User: What surface does this minibinder cover on its target, an inorganic diphosphatase from the Patescibacteria group?

Target: MKAIIEIPKGDNRRRHIKYDKSGFIDLGLIKDTIPVNDGIMPVHYGFIPETLNEKEGDEVDVLILSDRKLNVGQEIEINPIALIRREDEDDKIVATDETRQSIKKWDDIMESEKILIKNFFSHHHKFLAIEDSDNAREYVENSQTVF

Starting binder: SLAKAIKKQLKKVPENHRKVLKISFLEFVKAKAEGDESYDADKMIEKLRKKGLKLGDAPKKLVEAAKKVIDENPDKKEEIIDSVRKALFLNDSP

Predicted complex (target, then binder):
């Protein structure tokens, strides 16, 4: 399945796809809201196009484990490996690209990277569960807005 | 102030419904301040209503407040945009 990058790994600015999909809007420095990792995005972050999280009203969000340097708005092929359930229902897909094919599940991720992801993305809201790749794929399928 | 109006209206909206409103409202504020007449605030409000989110009249009240402030302060567009961004996202997370 495909994802679109909003915040590349290493970036310090929040941004979001515009509602009309014409581009991205700058939301300010990540550090102003999340001081973890000095406000630097620890993984590639984006969304899965043509999906709807009905609880949030926007696309399904995804964390992408990749050794590639990726740009804002870049489309990438991904493989979901886990689903993060968050207490505010802003659930996150965790996925890999071709550079991280050995990672098949959450527990395959390096311990230091798991800790960093958890600390960053649970800064305001706790993780309730981390579910497997089958649940992640089903979550995306159930969120599709185009047939 | 516009920042005070933002905080008042956001308190009426459930926390998990705020993100789409915040993004859409900031898009409107930037477009209005930059003189982009192609942005249609009424279409934005209608799209938000169709998502089934519990927004009440917050989108309409925010748009009205921002129009007034921007129209009354045409030489302060960057200050207005920055103030709105801060009021919307100070304690928000992805």
């Amino acid at each position: 399945m495909k994802a679109i990058i909003e915040i590349p790994k290493g970036d310090n600015r929040r941004r979001h796809i515009k509602y009309d999909k014409s581009g991205f809007i700058d939301l300010g420095l990540i550090k102003d809201t999340i001081p973890v990792n000095d406000g630097i995005m620890p993984v590639h972050y984006g969304f899965i196009p043509e999906t709807l999280n009905e609880k949030e009203g926007d696309e399904v969000d995804v964390l992408i484990l990749s050794d590639r340097k990726l740009n804002v708005g870049q489309e990438i092929e991904i493989n979901p490996i886990a689903l993060i359930r968050r207490e505010d229902e802003d659930d996150k897909i965790v996925a890999t690209d071709e550079t991280r094919q050995s990672i098949k599940k959450w527990d395959d991720i390096m311990e230091s990277e798991k800790i960093l992801i958890k600390n960053f993305f649970s800064h305001h809201h706790k993780f309730l569960a981390i579910e497997d790749s089958d649940n992640a794929r089903e979550y995306v399928e159930n969120s599709q807005t185009v047939f | 102030s516009l920042a005070k109006a933002i905080k008042k209206q956001l308190k009426k909206v459930p926390e998990n419904h705020r993100k789409v409103l915040k993004i859409s409202f900031l898009e409107f504020v930037k477009a209005k301040a930059e003189g982009d007449e192609s942005y249609d605030a009424d279409k934005m409000i209608e799209k938000l209503r169709k998502k089934g989110l519990k927004l009440g009249d917050a989108p309409k009240k925010l748009v009205e407040a921002a129009k007034k402030v921007i129209d009354e302060n045409p030489d302060k567009k960057e200050e207005i945009i920055d103030s709105v961004r801060k009021a919307l996202f100070l304690n928000d997370s992805p």

Reply: It covers a stretch of strands bearing the target's His16, Ile25 and Leu27, and a neighbouring acidic loop. Its tail reaches target Arg14, Ile34 and Tyr45. All structures and outcomes here are predicted, not measured, and real binding may differ.

User: With the start as our reference, what does V20K+G52N do?

Reply: Predicted binding is about the same, so the reference stays. Binder Lys20 keeps valine's contact with target Tyr19 but loses Gly57 and Asp58. Binder position 52 makes no lasting contact either way.

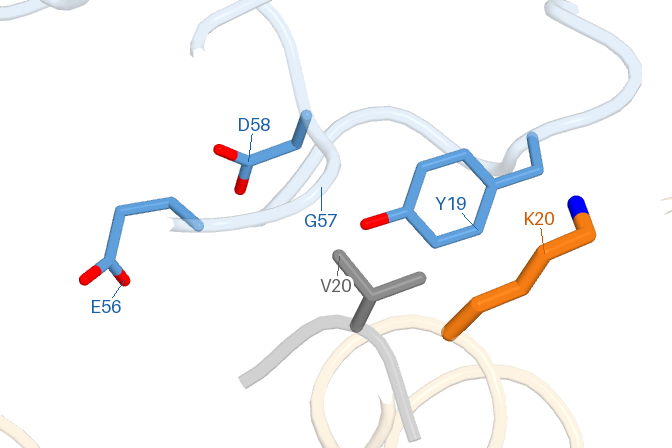
V20K near target Tyr19 and Asp58, with the old side chain gray, the new orange and target residues blue. The close-ups each come from a single predicted structure, whose polar contacts are dashed; the text counts only contacts that most of the models share.

User: And K19E?

Reply: The modelled interaction gets weaker. Binder Lys19 forms salt bridges with target Glu56, Asp58, Asp61 and Asp90. Those acids would probably repel glutamate, though this design cannot be placed reliably.

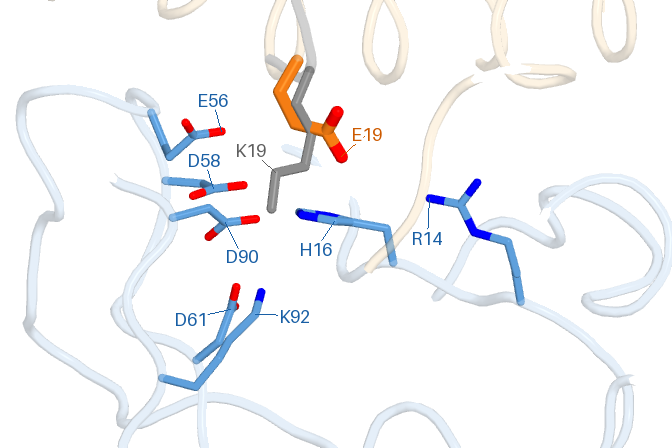
K19E among target Glu56, Asp58, Asp61 and Asp90.

User: What about E27R+K51R+P94S?

Reply: It is predicted to bind much more weakly. In the reference, Glu27 meets target Lys18 and Ile25, Lys51 meets target Tyr19, and Pro94 meets target Ile34 and Tyr45. The new arrangement is uncertain, and no single substitution can be blamed.

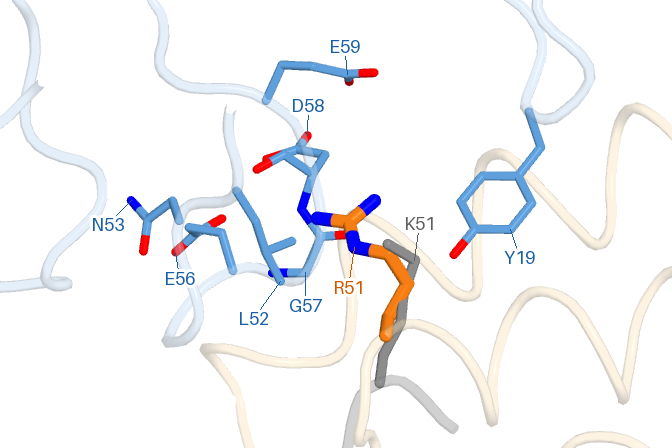
K51R laid onto the earlier design's pose, near target Tyr19 and Gly57.

User: How does K61E+P94I fare?

Reply: It is predicted to bind more tightly and becomes the reference. Binder Ile94 keeps proline's contacts, including a backbone hydrogen bond to target Arg86, and adds target Arg14 and Ile30. Fuller hydrophobic packing is a plausible cause, since binder position 61 has no stable target contact, but the substitutions are not tested separately.

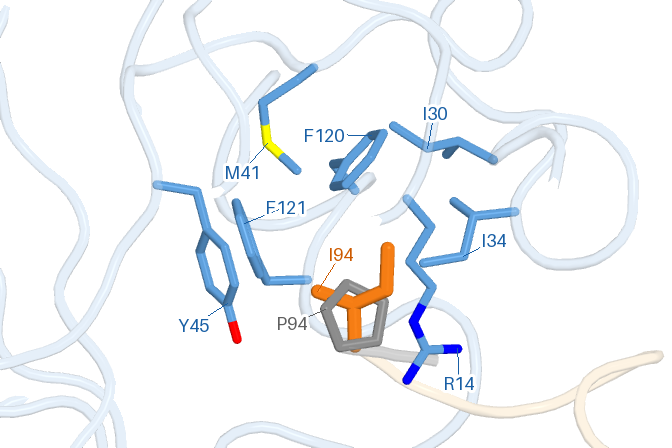
P94I beside target Arg14, Ile30, Ile34 and Tyr45.

User: And L48V+L90G+I94E?

Reply: The modelled interaction gets much weaker, with no dependable placement. Binder Leu48 and Leu90 only graze the target, whereas Ile94 sits in a largely nonpolar patch. Burying a charge there could be costly, and glycine may loosen the tail.

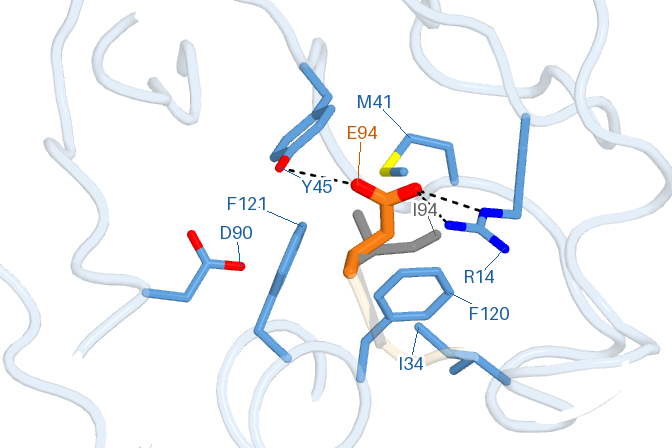
I94E near target Ile34 and Tyr45.

User: What comes of H17L+V20L+K30M?

Reply: Predicted binding tightens, and all three carry forward. On the binder's second helix, Leu17 gives up histidine's faint contact, Leu20 meets target Tyr19 rather than Gly57 and Asp58, and Met30 stays against target Ile25. Binder Glu15 gains a salt bridge to target Lys55, while other polar contacts disappear. Which change helps is unclear.

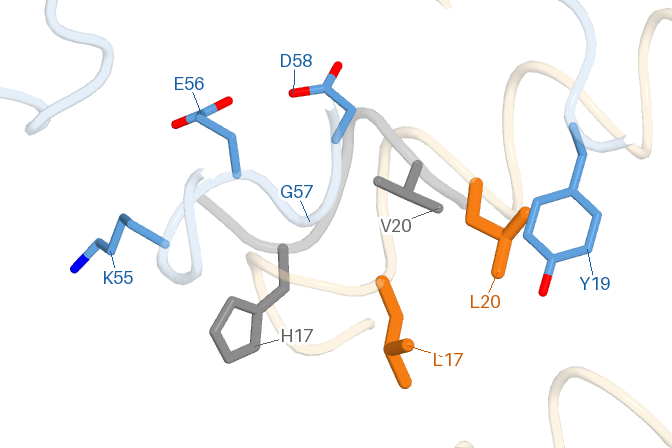
V20L and H17L near target Tyr19 and Lys55.

User: How about L26F+R85M?

Reply: This design is predicted to bind far more weakly. Binder Phe26 retains leucine's contacts with target Ile25 and Leu27. On the binder's fifth helix, Met85 loses arginine's hydrogen bond to the target Asp26 backbone and only brushes Leu27. Methionine's side chain cannot donate that bond, which may contribute.

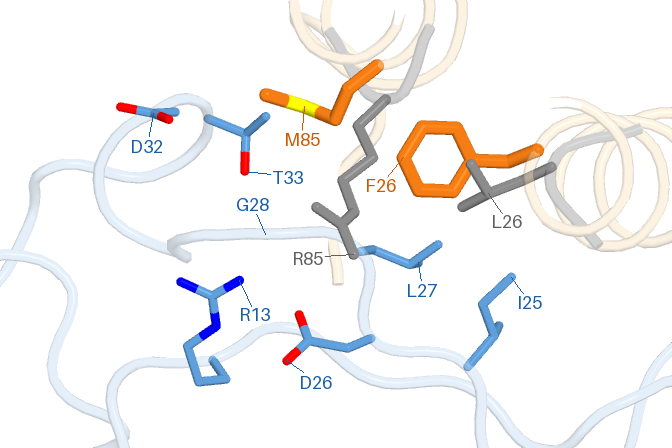
R85M and L26F around target Ile25, Asp26 and Leu27.

User: And L26M+I94T?

Reply: Much weaker binding is predicted. Binder Met26 loses target Leu27, while Thr94 keeps target Tyr45 but loses Arg14, Ile30, Ile34 and Met41. The backbone bond to target Arg86 survives, suggesting that lost packing matters.

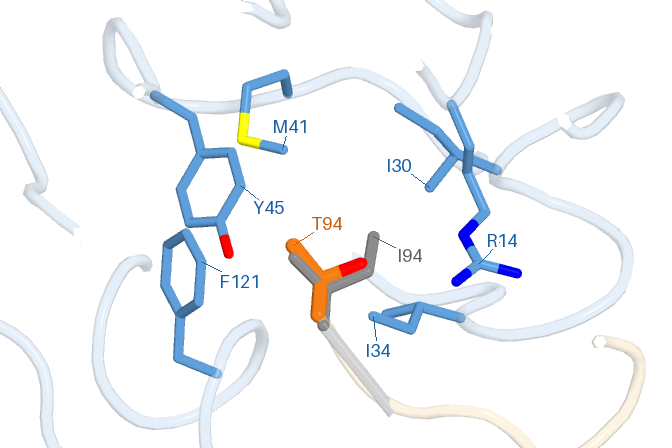
I94T beside target Ile30, Ile34 and Tyr45.

User: What does K19N+I23A do?

Reply: It greatly weakens the modelled interaction and leaves the binder's position unresolved. Asparagine lacks the charge that pairs binder Lys19 with target Glu56 and Asp58. Alanine is probably too short to replace binder Ile23 against target His16 and Ile25.

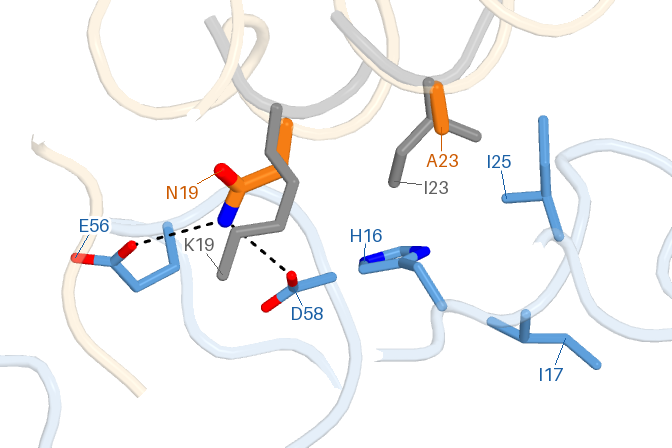
K19N and I23A near target His16, Ile25, Glu56 and Asp58.

User: And L20Q?

Reply: The modelled interaction gets stronger, making this the reference. Binder Gln20 rests against target Tyr19 as leucine does, and binder Lys19 loses some packing with target Asp58. These contacts do not explain the gain.

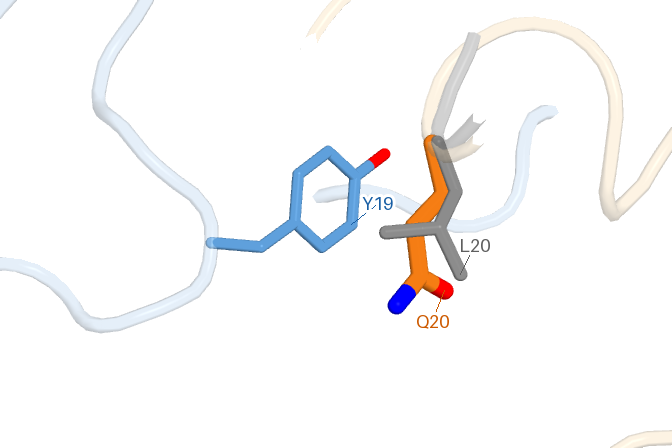
L20Q beside target Tyr19.

User: What about N16S+L26I?

Reply: It is predicted to bind much more weakly. Binder Ser16 gains a hydrogen bond between its backbone and that of target Lys55, but binder Ile26 scarcely reaches target Ile25 and Leu27. Leucine's shape may fit better, although either substitution could be responsible.

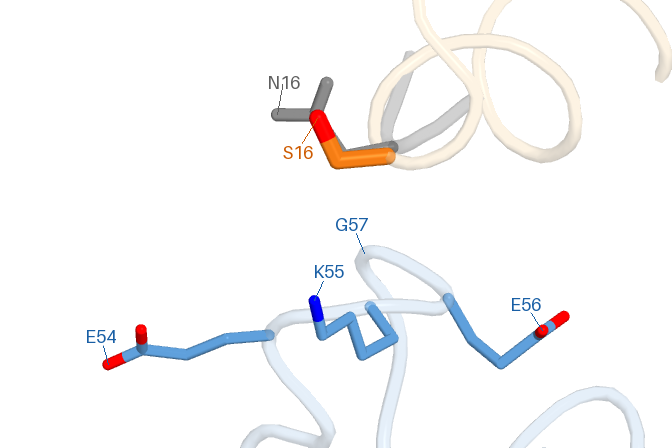
N16S by target Glu54, Lys55, Glu56 and Gly57.

User: How does I23L+R85M+F89K fare?

Reply: Predicted binding is far weaker, and the binder shifts. Its Leu23 loses target Tyr19 and Leu27, its Met85 lacks the bond to target Asp26, and its Lys89 abandons phenylalanine's contact with target Leu27. Poorer coverage of that hydrophobic patch is a likely cost.

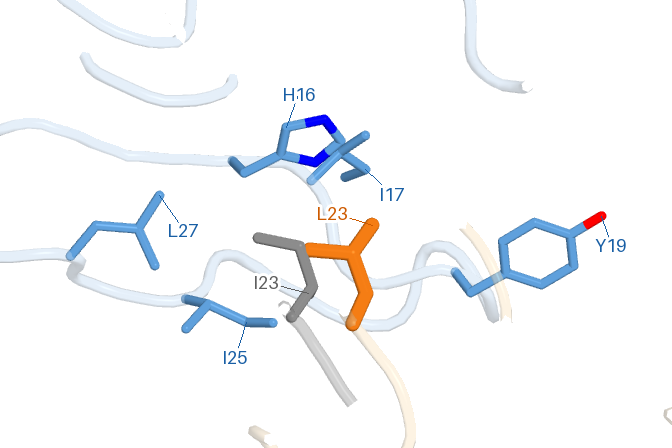
I23L among target His16, Tyr19, Ile25 and Leu27.

User: And N16G?

Reply: The modelled interaction weakens. Both residues only skim the target loop from Glu54 to Gly57, so contacts offer little explanation. Glycine's flexibility might destabilize the binder's second helix.

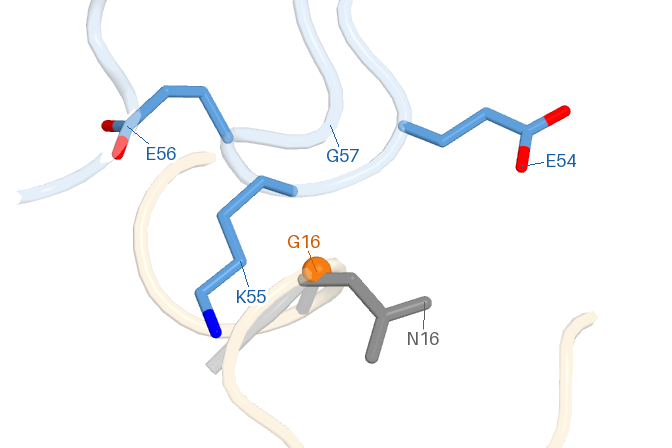
N16G alongside target Glu54 through Gly57.

User: What comes of E15L+I23R+D92W?

Reply: The design is predicted to bind much more weakly, and its placement is uncertain. It removes the acids that pair with target Lys55 and Arg14, and puts a charge where binder Ile23 meets nonpolar side chains. Any of these could hurt.

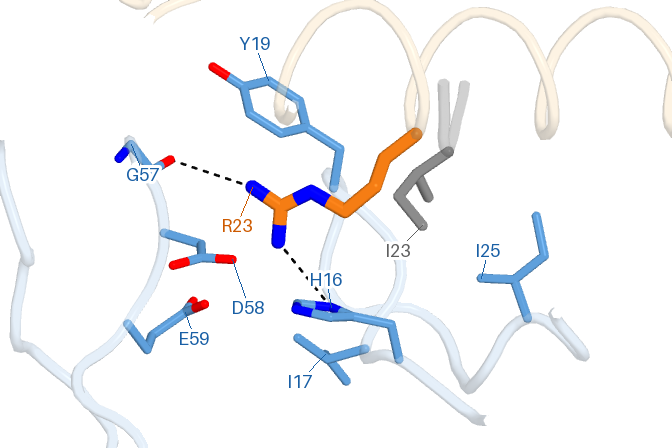
I23R near target His16, Tyr19 and Ile25.

User: How about E15D+L26I+D92N?

Reply: Weaker binding is expected. Binder Asp15 preserves the salt bridge to target Lys55, and binder Ile26 keeps its packing here, so isoleucine does not always lose contact. Binder Asn92 retains the backbone bond to target Arg14 but loses the salt bridge, a possible cause.

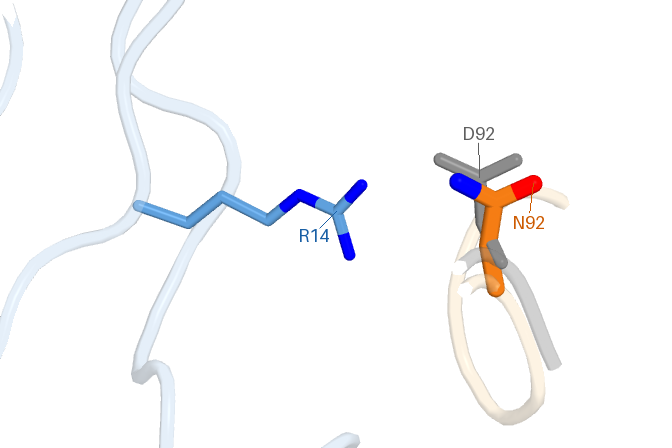
D92N beside target Arg14.

User: And L90Q+I94R?

Reply: This is predicted to bind more weakly. Binder Gln90 has less contact with target Asp32. Binder Arg94 finds a salt bridge to target Glu6 and keeps Tyr45, but leaves Arg14, Ile30 and Ile34. The new charge pair apparently cannot offset the losses.

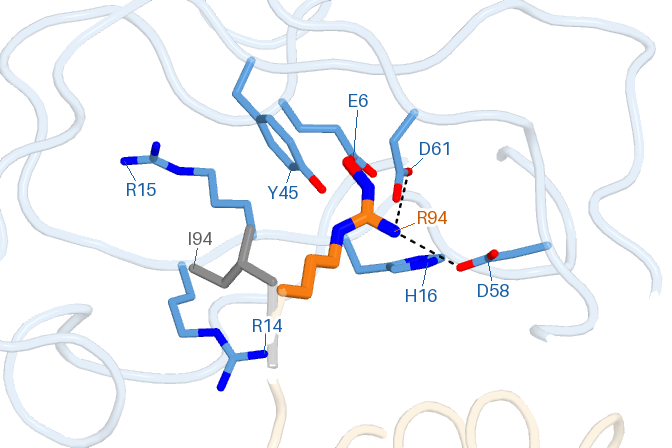
I94R near target Glu6, Arg14 and Tyr45.

User: What does E27H+D92K+S93D do?

Reply: The modelled interaction gets weaker. Binder positions 27 and 92 lose their salt bridges to target Lys18 and Arg14. Binder Asp93 gains one with target Arg86, but lies near target Asp88, whose like charge may offset the benefit.

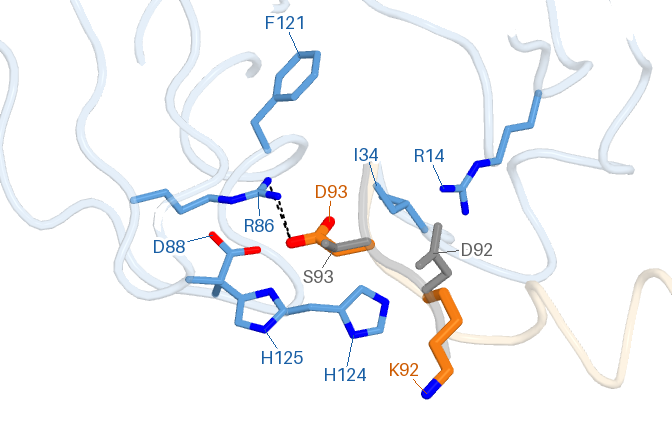
S93D and D92K around target Arg14, Arg86 and Asp88.

User: Which design is best overall?

Reply: The one carrying H17L+V20Q+K30M+K61E+P94I. It is predicted to bind much more tightly than the start, with a confidently modelled interface.

Its sequence: SLAKAIKKQLKKVPENLRKQLKISFLEFVMAKAEGDESYDADKMIEKLRKKGLKLGDAPKELVEAAKKVIDENPDKKEEIIDSVRKALFLNDSI

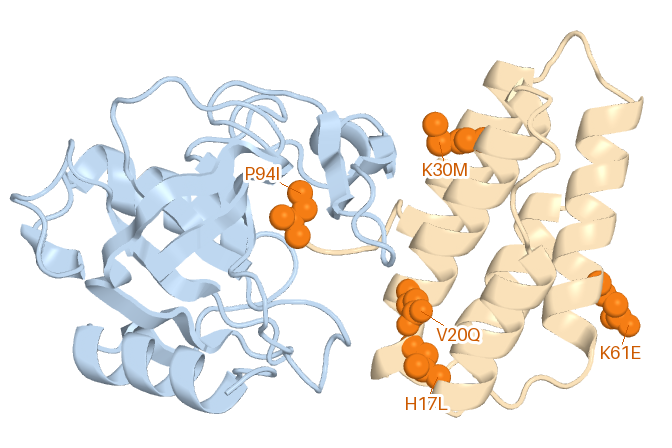
The whole final complex, with the target pale blue, the binder pale orange and side chains that differ from the start as orange spheres.

User: What does this target want from a binder?

Reply: The predictions favor two hydrophobic anchors. Binder Ile23, Leu26, Met30 and Phe89 cover the target's Ile25 and Leu27 patch, while binder Ile94 nestles against target Ile30, Ile34 and Tyr45.

Around these, they favor complementary charges: binder Lys19 facing target Glu56 and Asp58, and binder acids at 15, 27 and 92 facing target Lys55, Lys18 and Arg14. Binder Arg85 supplies a hydrogen bond to the target backbone, and glutamine is preferred over leucine at binder position 20.

In the binder, they disfavor an acid at 19 and glycine at 16. Polar or charged residues at 94, reduced packing at 23, 26 or 89, and loss of Arg85 or Asp92 also look unfavorable, though that evidence comes from combined substitutions.